The target is the TusC homolog of Haemophilus influenzae. Its site is a helical surface of leucines, a tyrosine and charged residues, bordered by loops and a strand, and the binder is an antibody Fv. All structures and outcomes described here are computed predictions, not experimental measurements.

Target sequence: MKIAFLFRTSPHGTSISREGLDAILAATAFCEPNDIGIFFIDDGVLNLIDNQQPEIIQQKDFIRTFKLLDLYDVEQRFICTASLQKFKLDNRELILSCEKIDRSLLLEKLNQAGKLFTF

Starting Fv: VH: EVQLVESGGGLVQPGGSLKLSCAASGFTFSDYRMNWVRQAPGKGLEWVARIDPKSERGDTYYADSVKDRFTISRDDSKNTAYLQMNNLKTEDTAVYYCARSYGKSSIYLAYWGQGTLVTVSS VL: QTVVTQEPSLTVSPGGTVTLTCGSSTGALTGYHRVNWVQQKPGQAPRGLIGSTSNRFSGTPARFSGSLLGGKAALTLSGVQPEDEAEYYCLLLRVTQTVFGGGTKLTVL

Predicted complex (target, then binder):
């Protein structure tokens, strides 16, 4: 894994999660999809519940949502089990399928990445 | 091997209803997106509807031409996708294919059934 | 309403090279657009050939290649075989919609 994108903050009231999503999409132009990993921890797990709303003036051609990652073949997606449990979301359906892993394993994978971007 | 078998087509009068089924085998059905695509006689392919896997909330999407009349659904315990078609019109006459995505996270249409004919005529 | 435009028909000799194109009414296709190519032989069900603009599916012959070319998606067949006579559809994929082109009928003479 050459590049990791870590989402650790809530999407509410900020543009940070949108900026992170845009950064992932830009990275797909320069990296093989298999070199990219997406990680959700702490309040960042809330990004996958139901929080990527289209802008009020929505164009049908493009909607900024984490579901876009299914179009771009970004398959290495991980979410922290303890963080889901903290919000009582461990049985909740996510907008994007992720491998559910322990916090320690998630941090281990992050330490092996060549570059890390945090949001 | 991936197999998709559509059924439930037939002759129906305008304003009528039909429910199509797509029986799937050879893969873990619950992991995959399913689509309905139709082809009017002598015409090209037209996308109708998509349903996401339950791991992505089972979200549904429709072409504008069928929105509010057609409902896509799935029953993962039966490895089957469905298309409920209501208030049918003569322009809905087509062969209806179900199609599976290439991979679990993919939306690209790769595997197709042989289709079932729906004829809407008085 | 997005319209996806393809050549209605093309002819190629066996062993020749042909390029099919796929354009959008909303503007030039870029590396951010995602295109799927589907083949339908006469009297048969469709099958997928290529996803993610250039990624051949398992079982797609190497003579098929996908690319972006001058603001359009392109399907290039090199060393065309008689069995490649078919209708070829491009699909423009979005989160909420999938739009088929009108299809290109490829004749191999």
């Amino acid at each position: 894994m050459k590049i990791a994108f870590l989402f650790r903050t809530s999407p509410h009231g900020t543009s940070i999660s949108r900026e992170g999503l845009d950064a992932i999409l830009a990275a797909t132009a320069f990296c093989e999809p298999n070199d990219i990993g997406i990680f959700f921890i702490d309040d960042g797990v809330l990004n996958l519940i139901d929080n990527q709303q289209p802008e009020i003036i929505q164009q049908k051609d493009f909607i900024r949502t984490f579901k876009l990652l299914d179009l771009y073949d970004v398959e290495q997606r991980f979410i922290c089990t303890a963080s889901l449990q903290k919000f009582k979301l461990d049985n909740r359906e996510l907008i994007l399928s992720c491998e559910k892993i322990d916090r320690s394993l998630l941090l281990e994978k992050l330490n092996q990445a060549g570059k890390l971007f945090t949001f | 091997e991936v197999q998709l078998v559509e059924s439930g087509g037939g002759l129906v009068q305008p304003g009528g209803s039909l429910k199509l089924s797509c029986a799937a085998s050879g893969f873990t059905f619950s992991d995959y997106r399913m689509n309905w695509v139709r082809q009017a006689p002598g015409k090209g392919l037209e996308w109708v509807a998509r349903i996401d896997p339950k791991s992505e909330r089972g979200d549904t999407y429709y072409a504008d031409s069928v929105k509010d009349r057609f409902t896509i659904s799935r029953d993962d315990s039966k490895n089957t996708a469905y298309l409920q078609m209501n208030n049918l019109k003569t322009e809905d006459t087509a062969v209806y294919y179900c199609a599976r995505s290439y991979g679990k996270s993919s939306i690209y249409l790769a595997y197709w059934g042989q289709g079932t004919l729906v004829t809407v005529s008085s | 309403q997005t319209v996806v435009t393809q050549e209605p028909s093309l002819t190629v000799s066996p062993g020749g090279t042909v390029t099919l194109t796929c354009g959008s009414s909303t503007g030039a296709l870029t590396g951010y657009h995602r295109v799927n190519w589907v083949q339908q032989k006469p009297g048969q069900a469709p099958r997928g050939l290529i996803g993610s603009t250039s990624n051949r599916f398992s079982g797609t012959p190497a003579r098929f290649s996908g690319s972006l070319l001058g603001g359009k998606a392109a399907l290039t067949l090199s060393g065309v075989q008689p069995e490649d006579e078919a209708e070829y559809y491009c699909l423009l994929l979005r989160v909420t919609q999938t739009v088929f082109g009108g299809g290109t009928k490829l004749t191999v003479l």

Numbering is sequential along each chain and follows no antibody scheme. Binder residues are marked heavy or light, and all others belong to the target.

In the starting model, heavy Asp52, Glu56 and Asp59 form salt bridges with target Lys67, while heavy Arg33 pairs with target Asp70. Heavy Ile107, light Arg34 and light Val95 cover the hydrophobic patch formed by target Leu68, Leu71 and Tyr72. Each variant is built on and compared with the baseline, the best design up to that point.

The first variant is heavy Lys54→Tyr/Ser105→Lys. The original lysine grazes target Glu93, and the serine lies against target Glu75 and hydrogen-bonds to it. This is predicted to be a far poorer binder than the baseline. The model cannot place it reliably, so a lysine near an acidic residue brings no evident reward, and neither substitution can be singled out.

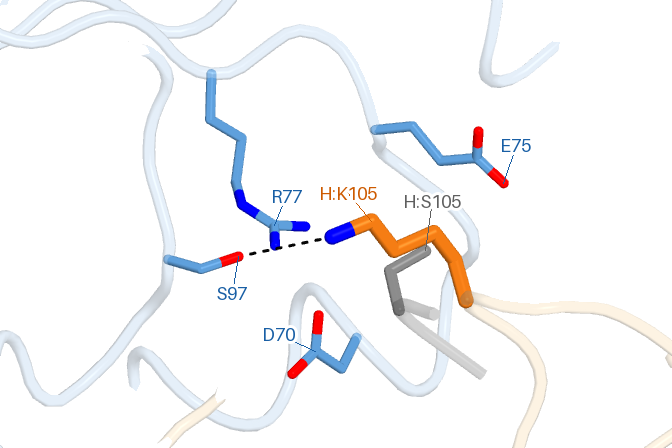
Heavy Ser105→Lys, with the old side chain in gray, the new one in orange, and target Asp70, Glu75, Arg77 and Ser97 in blue. Here and below, any dashes link polar atoms that lie close in one sampled model; the discussion ignores those that don't recur across predictions.

Heavy Arg33→Lys/light Thr26→Arg/light Val95→Gln alters, respectively, the salt bridge to Asp70, a hydrogen bond to Asp61, and packing against Thr65, Lys67 and Leu68. The variant is expected to show much weaker binding than the baseline. Its pose is uncertain. A polar glutamine may suit the Leu68 surface less well than valine, but the three effects cannot be separated.

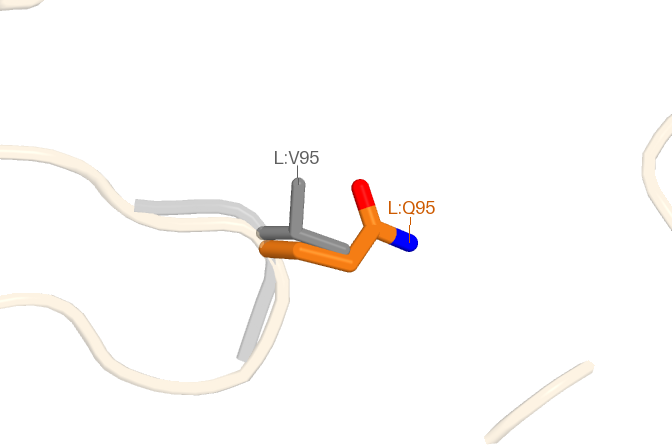
Light Val95→Gln, with no target residue near enough to draw.

Light Tyr32→Arg replaces a CDR-L1 residue whose backbone hydrogen-bonds to target Tyr72. In this variant, the predicted association with the target is far weaker than in the baseline. No dependable pose emerges, and the original contact does not explain the loss, since arginine offers the same backbone.

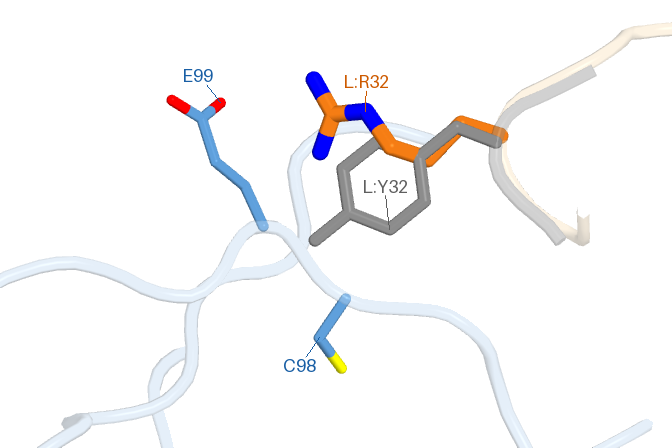
Light Tyr32→Arg with target Cys98 and Glu99.

Light Tyr32→Arg/Thr96→Asp combines the same substitution beside Tyr72 with replacement of a CDR-L3 threonine that only brushes target Ile63. When the pair is introduced, predicted binding improves, and the variant becomes the baseline. Light Arg32 keeps the backbone bond, while light Asp96 has no persistent target contact. Light Arg94 loses its packing and salt bridge with Asp61, and light Val95 leaves Thr65. The aspartate is the only difference from the preceding variant, so it accounts for the recovery when the arginine is present, perhaps through loop conformation or charge balance.

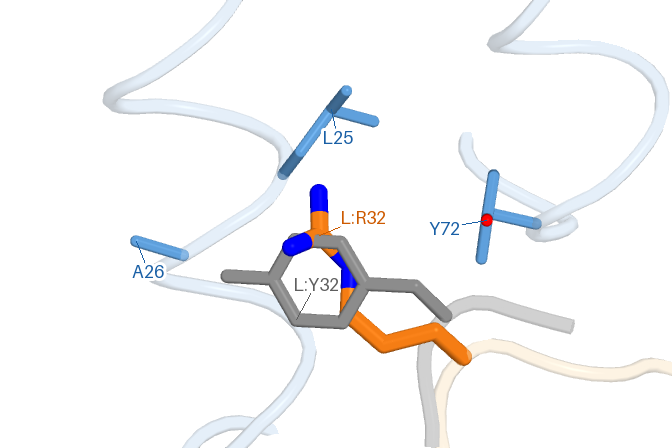
Light Tyr32→Arg with target Leu25, Ala26 and Tyr72.

Light Arg32→Phe/Arg34→Ile exchanges two arginines for hydrophobic residues. The first makes the backbone bond to Tyr72, and the second rests on Leu71 and Tyr72. The result is predicted to be a much poorer binder than the baseline. Its contacts cannot be assigned with confidence, but added hydrophobicity near this patch is apparently not sufficient in itself.

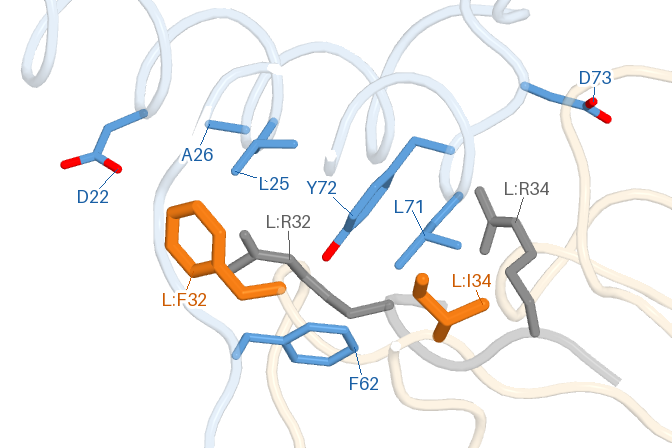
Light Arg32→Phe/Arg34→Ile with target residues including Leu25, Phe62, Leu71 and Tyr72.

Heavy Ile107→Leu/light His33→Asp/light Ser54→Thr changes a CDR-H3 residue lying against Leu71 and two residues without stable target contacts. This variant is predicted to bind more strongly than the baseline, and all three substitutions are carried forward. Heavy Leu107 reaches Asp70 as well as Leu71, while both light positions remain without a steady partner. Leucine branches farther from the backbone and may fit this helix better, although no variant isolates its contribution.

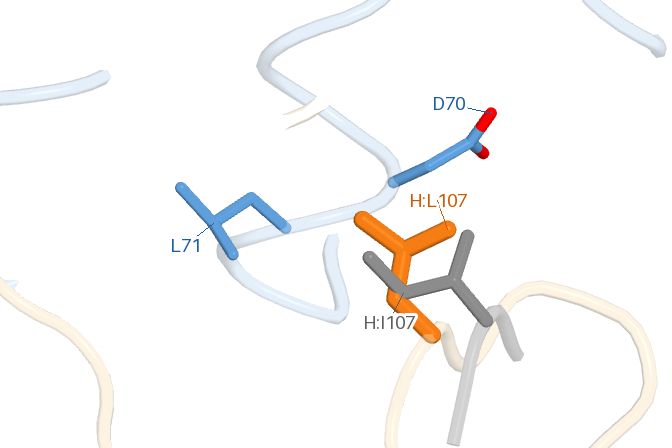
Heavy Ile107→Leu with target Asp70 and Leu71.

Heavy Asp52→Tyr replaces one of the CDR-H2 carboxylates paired with target Lys67. Here the modelled interaction is far weaker than in the baseline, and no reliable pose is found. Because the substitution is made alone, the loss belongs to this position. It probably reflects the missing charge, the bulk of the ring, or both.

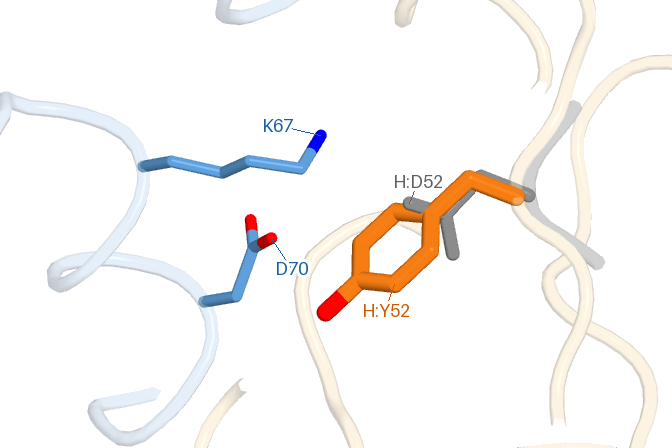
Heavy Asp52→Tyr with target Lys67 and Asp70.

Heavy Ser105→Tyr/Leu107→Arg alters CDR-H3, where the serine now touches Glu75 and hydrogen-bonds to Arg77, and the leucine covers Asp70 and Leu71. When both are introduced, computed binding declines sharply. The new geometry is unresolved. A long, charged side chain may fit poorly against Leu71, though the tyrosine could also contribute.

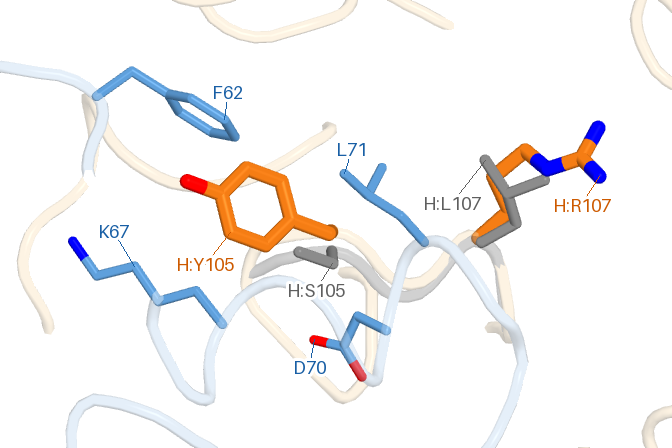
Heavy Ser105→Tyr/Leu107→Arg with target Phe62, Lys67, Asp70 and Leu71.

Heavy Arg33→His/Glu56→Tyr replaces the partner of Asp70 together with a glutamate that bridges Lys67 and Arg77. That glutamate also lies against Leu96 and hydrogen-bonds to Ser97, close to the like charge of Asp70. The variant is predicted to be a far poorer binder than the baseline. It has no trustworthy pose, and removing charged partners from both positions is a plausible cause.

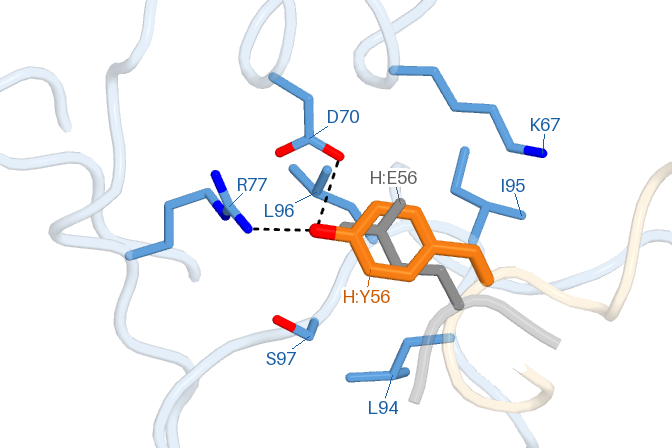
Heavy Glu56→Tyr with target residues including Lys67, Asp70, Arg77 and Ser97.

Heavy Glu56→Asp/heavy Ser105→Gly/light Arg94→Gly shortens that same glutamate, removes the serine side chain beside Glu75 and Arg77, and replaces an arginine that now lacks a steady target contact. The variant is expected to bind much more weakly than the baseline. Its placement is uncertain. Aspartate keeps the charge but may lack the reach, and two glycines may loosen the loops.

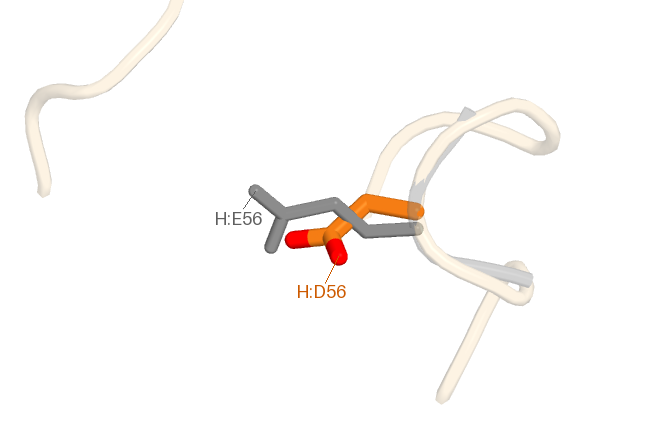
Heavy Glu56→Asp, with no target residue near enough to draw.

Heavy Ser105→Gly alone removes the side chain that contacts Glu75 and Arg77. The predicted association is weaker than in the baseline. Glycine bonds to Glu75 through its backbone, and light Val95 gains contact with Leu71. However, the serine's bond to Arg77 is gone, as are hydrogen bonds from heavy Glu56 to Ser97 and from light Ser52 to Asp73. A side chain here may help hold the surrounding polar contacts in register.

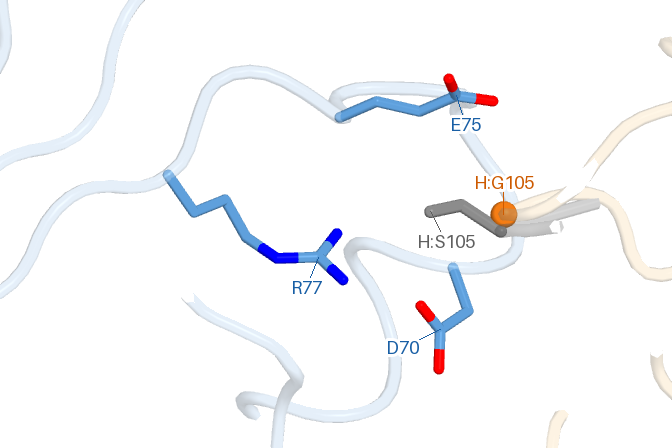
Heavy Ser105→Gly with target Asp70, Glu75 and Arg77.

Heavy Arg33→Thr/light Arg32→Ile changes the residues that pair with Asp70 and bond to Tyr72, respectively. When these substitutions enter the baseline, predicted binding declines. Light Ile32 preserves the backbone bond, but heavy Thr33 makes no lasting contact, and heavy Glu56 trades its Lys67 salt bridge for a backbone hydrogen bond. New hydrogen bonds to target Ser97 and Lys60 apparently do not make up for the lost charge pairs.

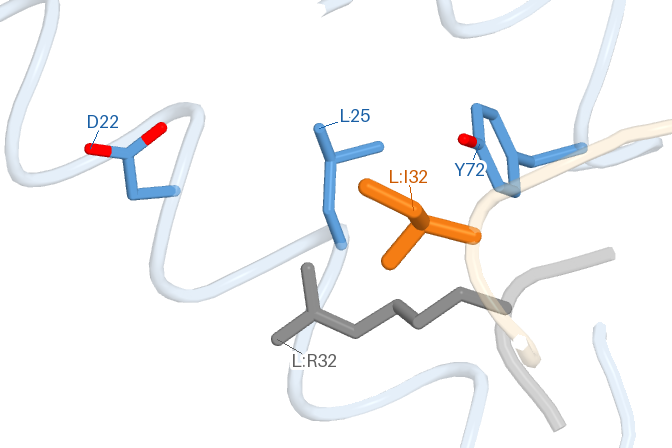
Light Arg32→Ile with target Asp22, Leu25 and Tyr72.

Heavy Glu56→Trp/heavy Tyr108→Trp/light Arg34→Met replaces the glutamate between Lys67 and Arg77, a tyrosine that touches Leu71 and bonds to its backbone, and the arginine over Leu71 and Tyr72. This is predicted to be a much poorer binder than the baseline. No pose is well supported. The large, uncharged indoles may be unable to reproduce the original polar contacts, but individual effects are unknown.

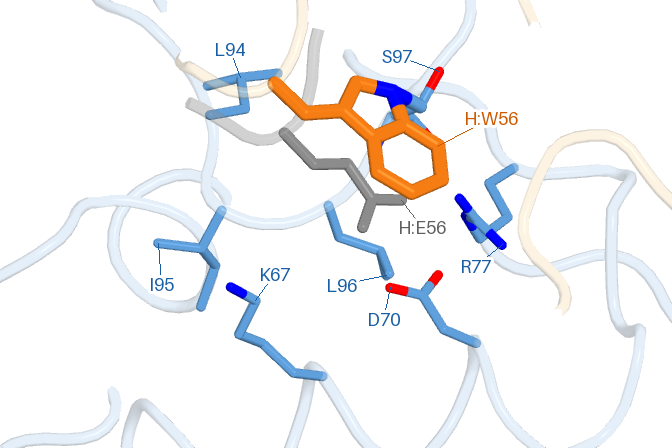
Heavy Glu56→Trp with target residues including Lys67, Arg77, Leu96 and Ser97.

Heavy Arg33→Lys alone changes the residue paired with Asp70 while conserving its charge. The variant is expected to show weaker binding than the baseline. Lysine retains both the packing and the salt bridge, yet heavy Glu56 again exchanges its Lys67 salt bridge for a backbone bond. Added contacts from heavy Lys54 and Arg57 to target Glu93 and Leu94 do not compensate. Arginine's longer reach and planar guanidinium group may organize this charged cluster better than an amine can.

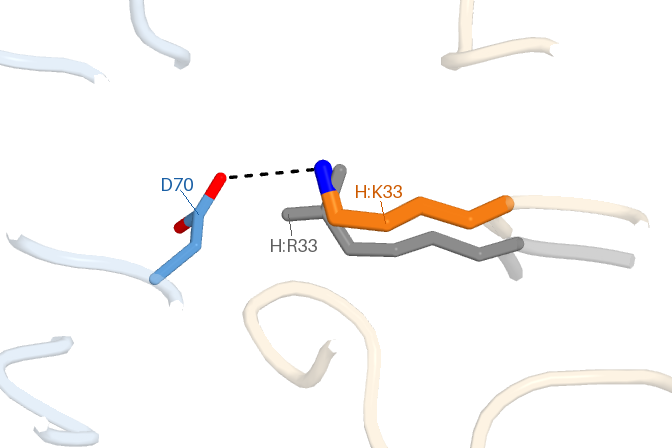
Heavy Arg33→Lys with target Asp70.

Light Gln97→Tyr changes a CDR-L3 residue with no persistent target contact. The modelled interaction is slightly stronger than in the baseline, and the substitution is carried forward. The tyrosine has no steady partner on the target either, so direct contacts do not explain the small gain.

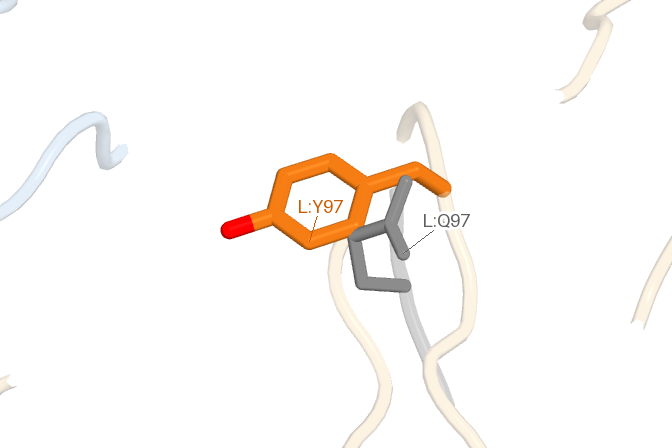
Light Gln97→Tyr, with no target residue near enough to draw.

Heavy Arg33→Lys/Tyr108→Asn replaces the partner of Asp70, which now also lies near the like charge of Lys67, and the tyrosine bonded to the Leu71 backbone. With both introduced, computed binding declines. Lysine still pairs with Asp70, but asparagine only skims Asp73, probably being too short to reach Leu71. Heavy Ser55 gains a hydrogen bond to Ser97, while heavy Glu56 loses its salt bridge to Lys67, as it does with the lysine alone.

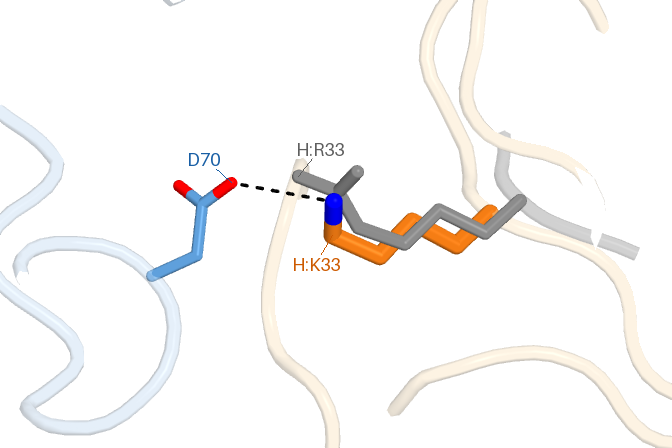
Heavy Arg33→Lys beside target Asp70.

Heavy Arg33→Lys/heavy Tyr108→Asn/light Arg94→Gln repeats those changes opposite Asp70 and Leu71 and adds one at a position with no stable contact. This is predicted to be a poorer binder than the baseline. The Asp70 salt bridge persists and the bond to the Leu71 backbone is again absent. Light Gln94 grazes Leu71 and light Arg32 bonds to the backbone of Leu25, gains that seem too small to offset the heavy-chain changes. The salt bridge from heavy Glu56 to Lys67 survives here, so its loss cannot explain every decline seen with this lysine.

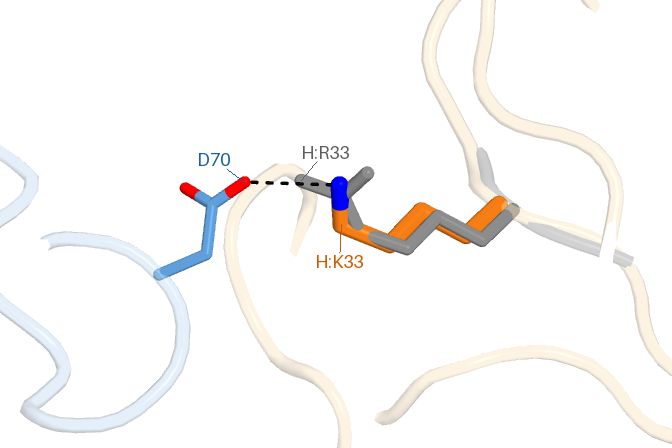
Heavy Arg33→Lys shown with target Asp70.

Heavy Ser105→Tyr/light Arg32→Ile replaces the serine at Glu75 and Arg77 and the arginine whose backbone bonds to Tyr72. The variant is expected to bind about as well as the baseline, which stays unchanged. Heavy Tyr105 lies against Ser97 and hydrogen-bonds to it, while light Ile32 keeps the backbone bond and adds contact with Phe62. These and other peripheral gains appear to balance the losses: heavy Glu56 gives up its Lys67 salt bridge and a bond to Ser97, and heavy Leu107 leaves Asp70. Tyrosine can thus be accommodated here, which suggests that the arginine is the greater liability in heavy Ser105→Tyr/Leu107→Arg.

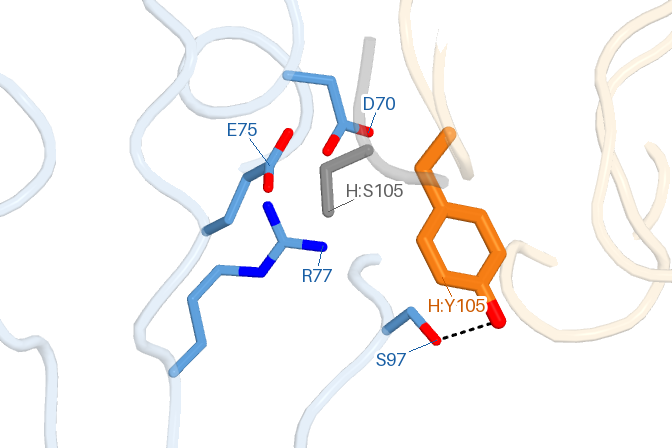
Heavy Ser105→Tyr with target Asp70, Glu75, Arg77 and Ser97.

The best design overall carries heavy Ile107→Leu and light Tyr32→Arg/His33→Asp/Ser54→Thr/Thr96→Asp/Gln97→Tyr. It is predicted to be a far better binder than the starting Fv, with moderate confidence in the modelled interface.

Final Fv: VH: EVQLVESGGGLVQPGGSLKLSCAASGFTFSDYRMNWVRQAPGKGLEWVARIDPKSERGDTYYADSVKDRFTISRDDSKNTAYLQMNNLKTEDTAVYYCARSYGKSSLYLAYWGQGTLVTVSS VL: QTVVTQEPSLTVSPGGTVTLTCGSSTGALTGRDRVNWVQQKPGQAPRGLIGSTTNRFSGTPARFSGSLLGGKAALTLSGVQPEDEAEYYCLLLRVDYTVFGGGTKLTVL

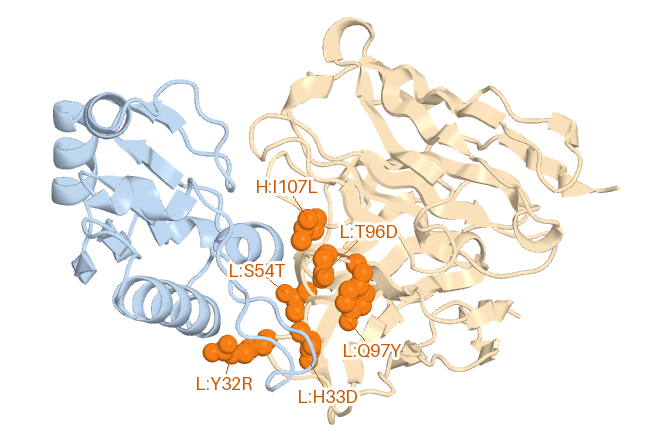
The final complex, with the target in pale blue, the binder in pale orange, and side chains that differ from the start as orange spheres.

Against this target, the predictions favor a charge network beside a compact packing surface. Heavy Asp52, Glu56 and Asp59 supply carboxylates for target Lys67, with the glutamate also reaching Arg77 and Ser97. At heavy position 33, opposite Asp70, arginine is preferred even to lysine. Heavy Leu107, light Arg34 and light Val95 cover the target's Leu68, Leu71 and Tyr72 patch, and heavy Arg57 lies along the loop from Glu93 to Ile95. The hydroxyl-bearing heavy Ser105, heavy Tyr108 and light Ser52 bond to Arg77, the Leu71 backbone and Asp73, respectively.

The predictions disfavor aromatic replacements for heavy Asp52 or Glu56, glycine at heavy 105, arginine at heavy 107, and replacement of heavy Tyr108 or light Arg34, although of these only the changes at heavy 52 and 105 are tested alone. Light position 32 bonds through its backbone and accepts different side chains depending on context. The favored designs leave the heavy-chain charge network intact and vary mainly at light-chain positions with little direct contact with the target.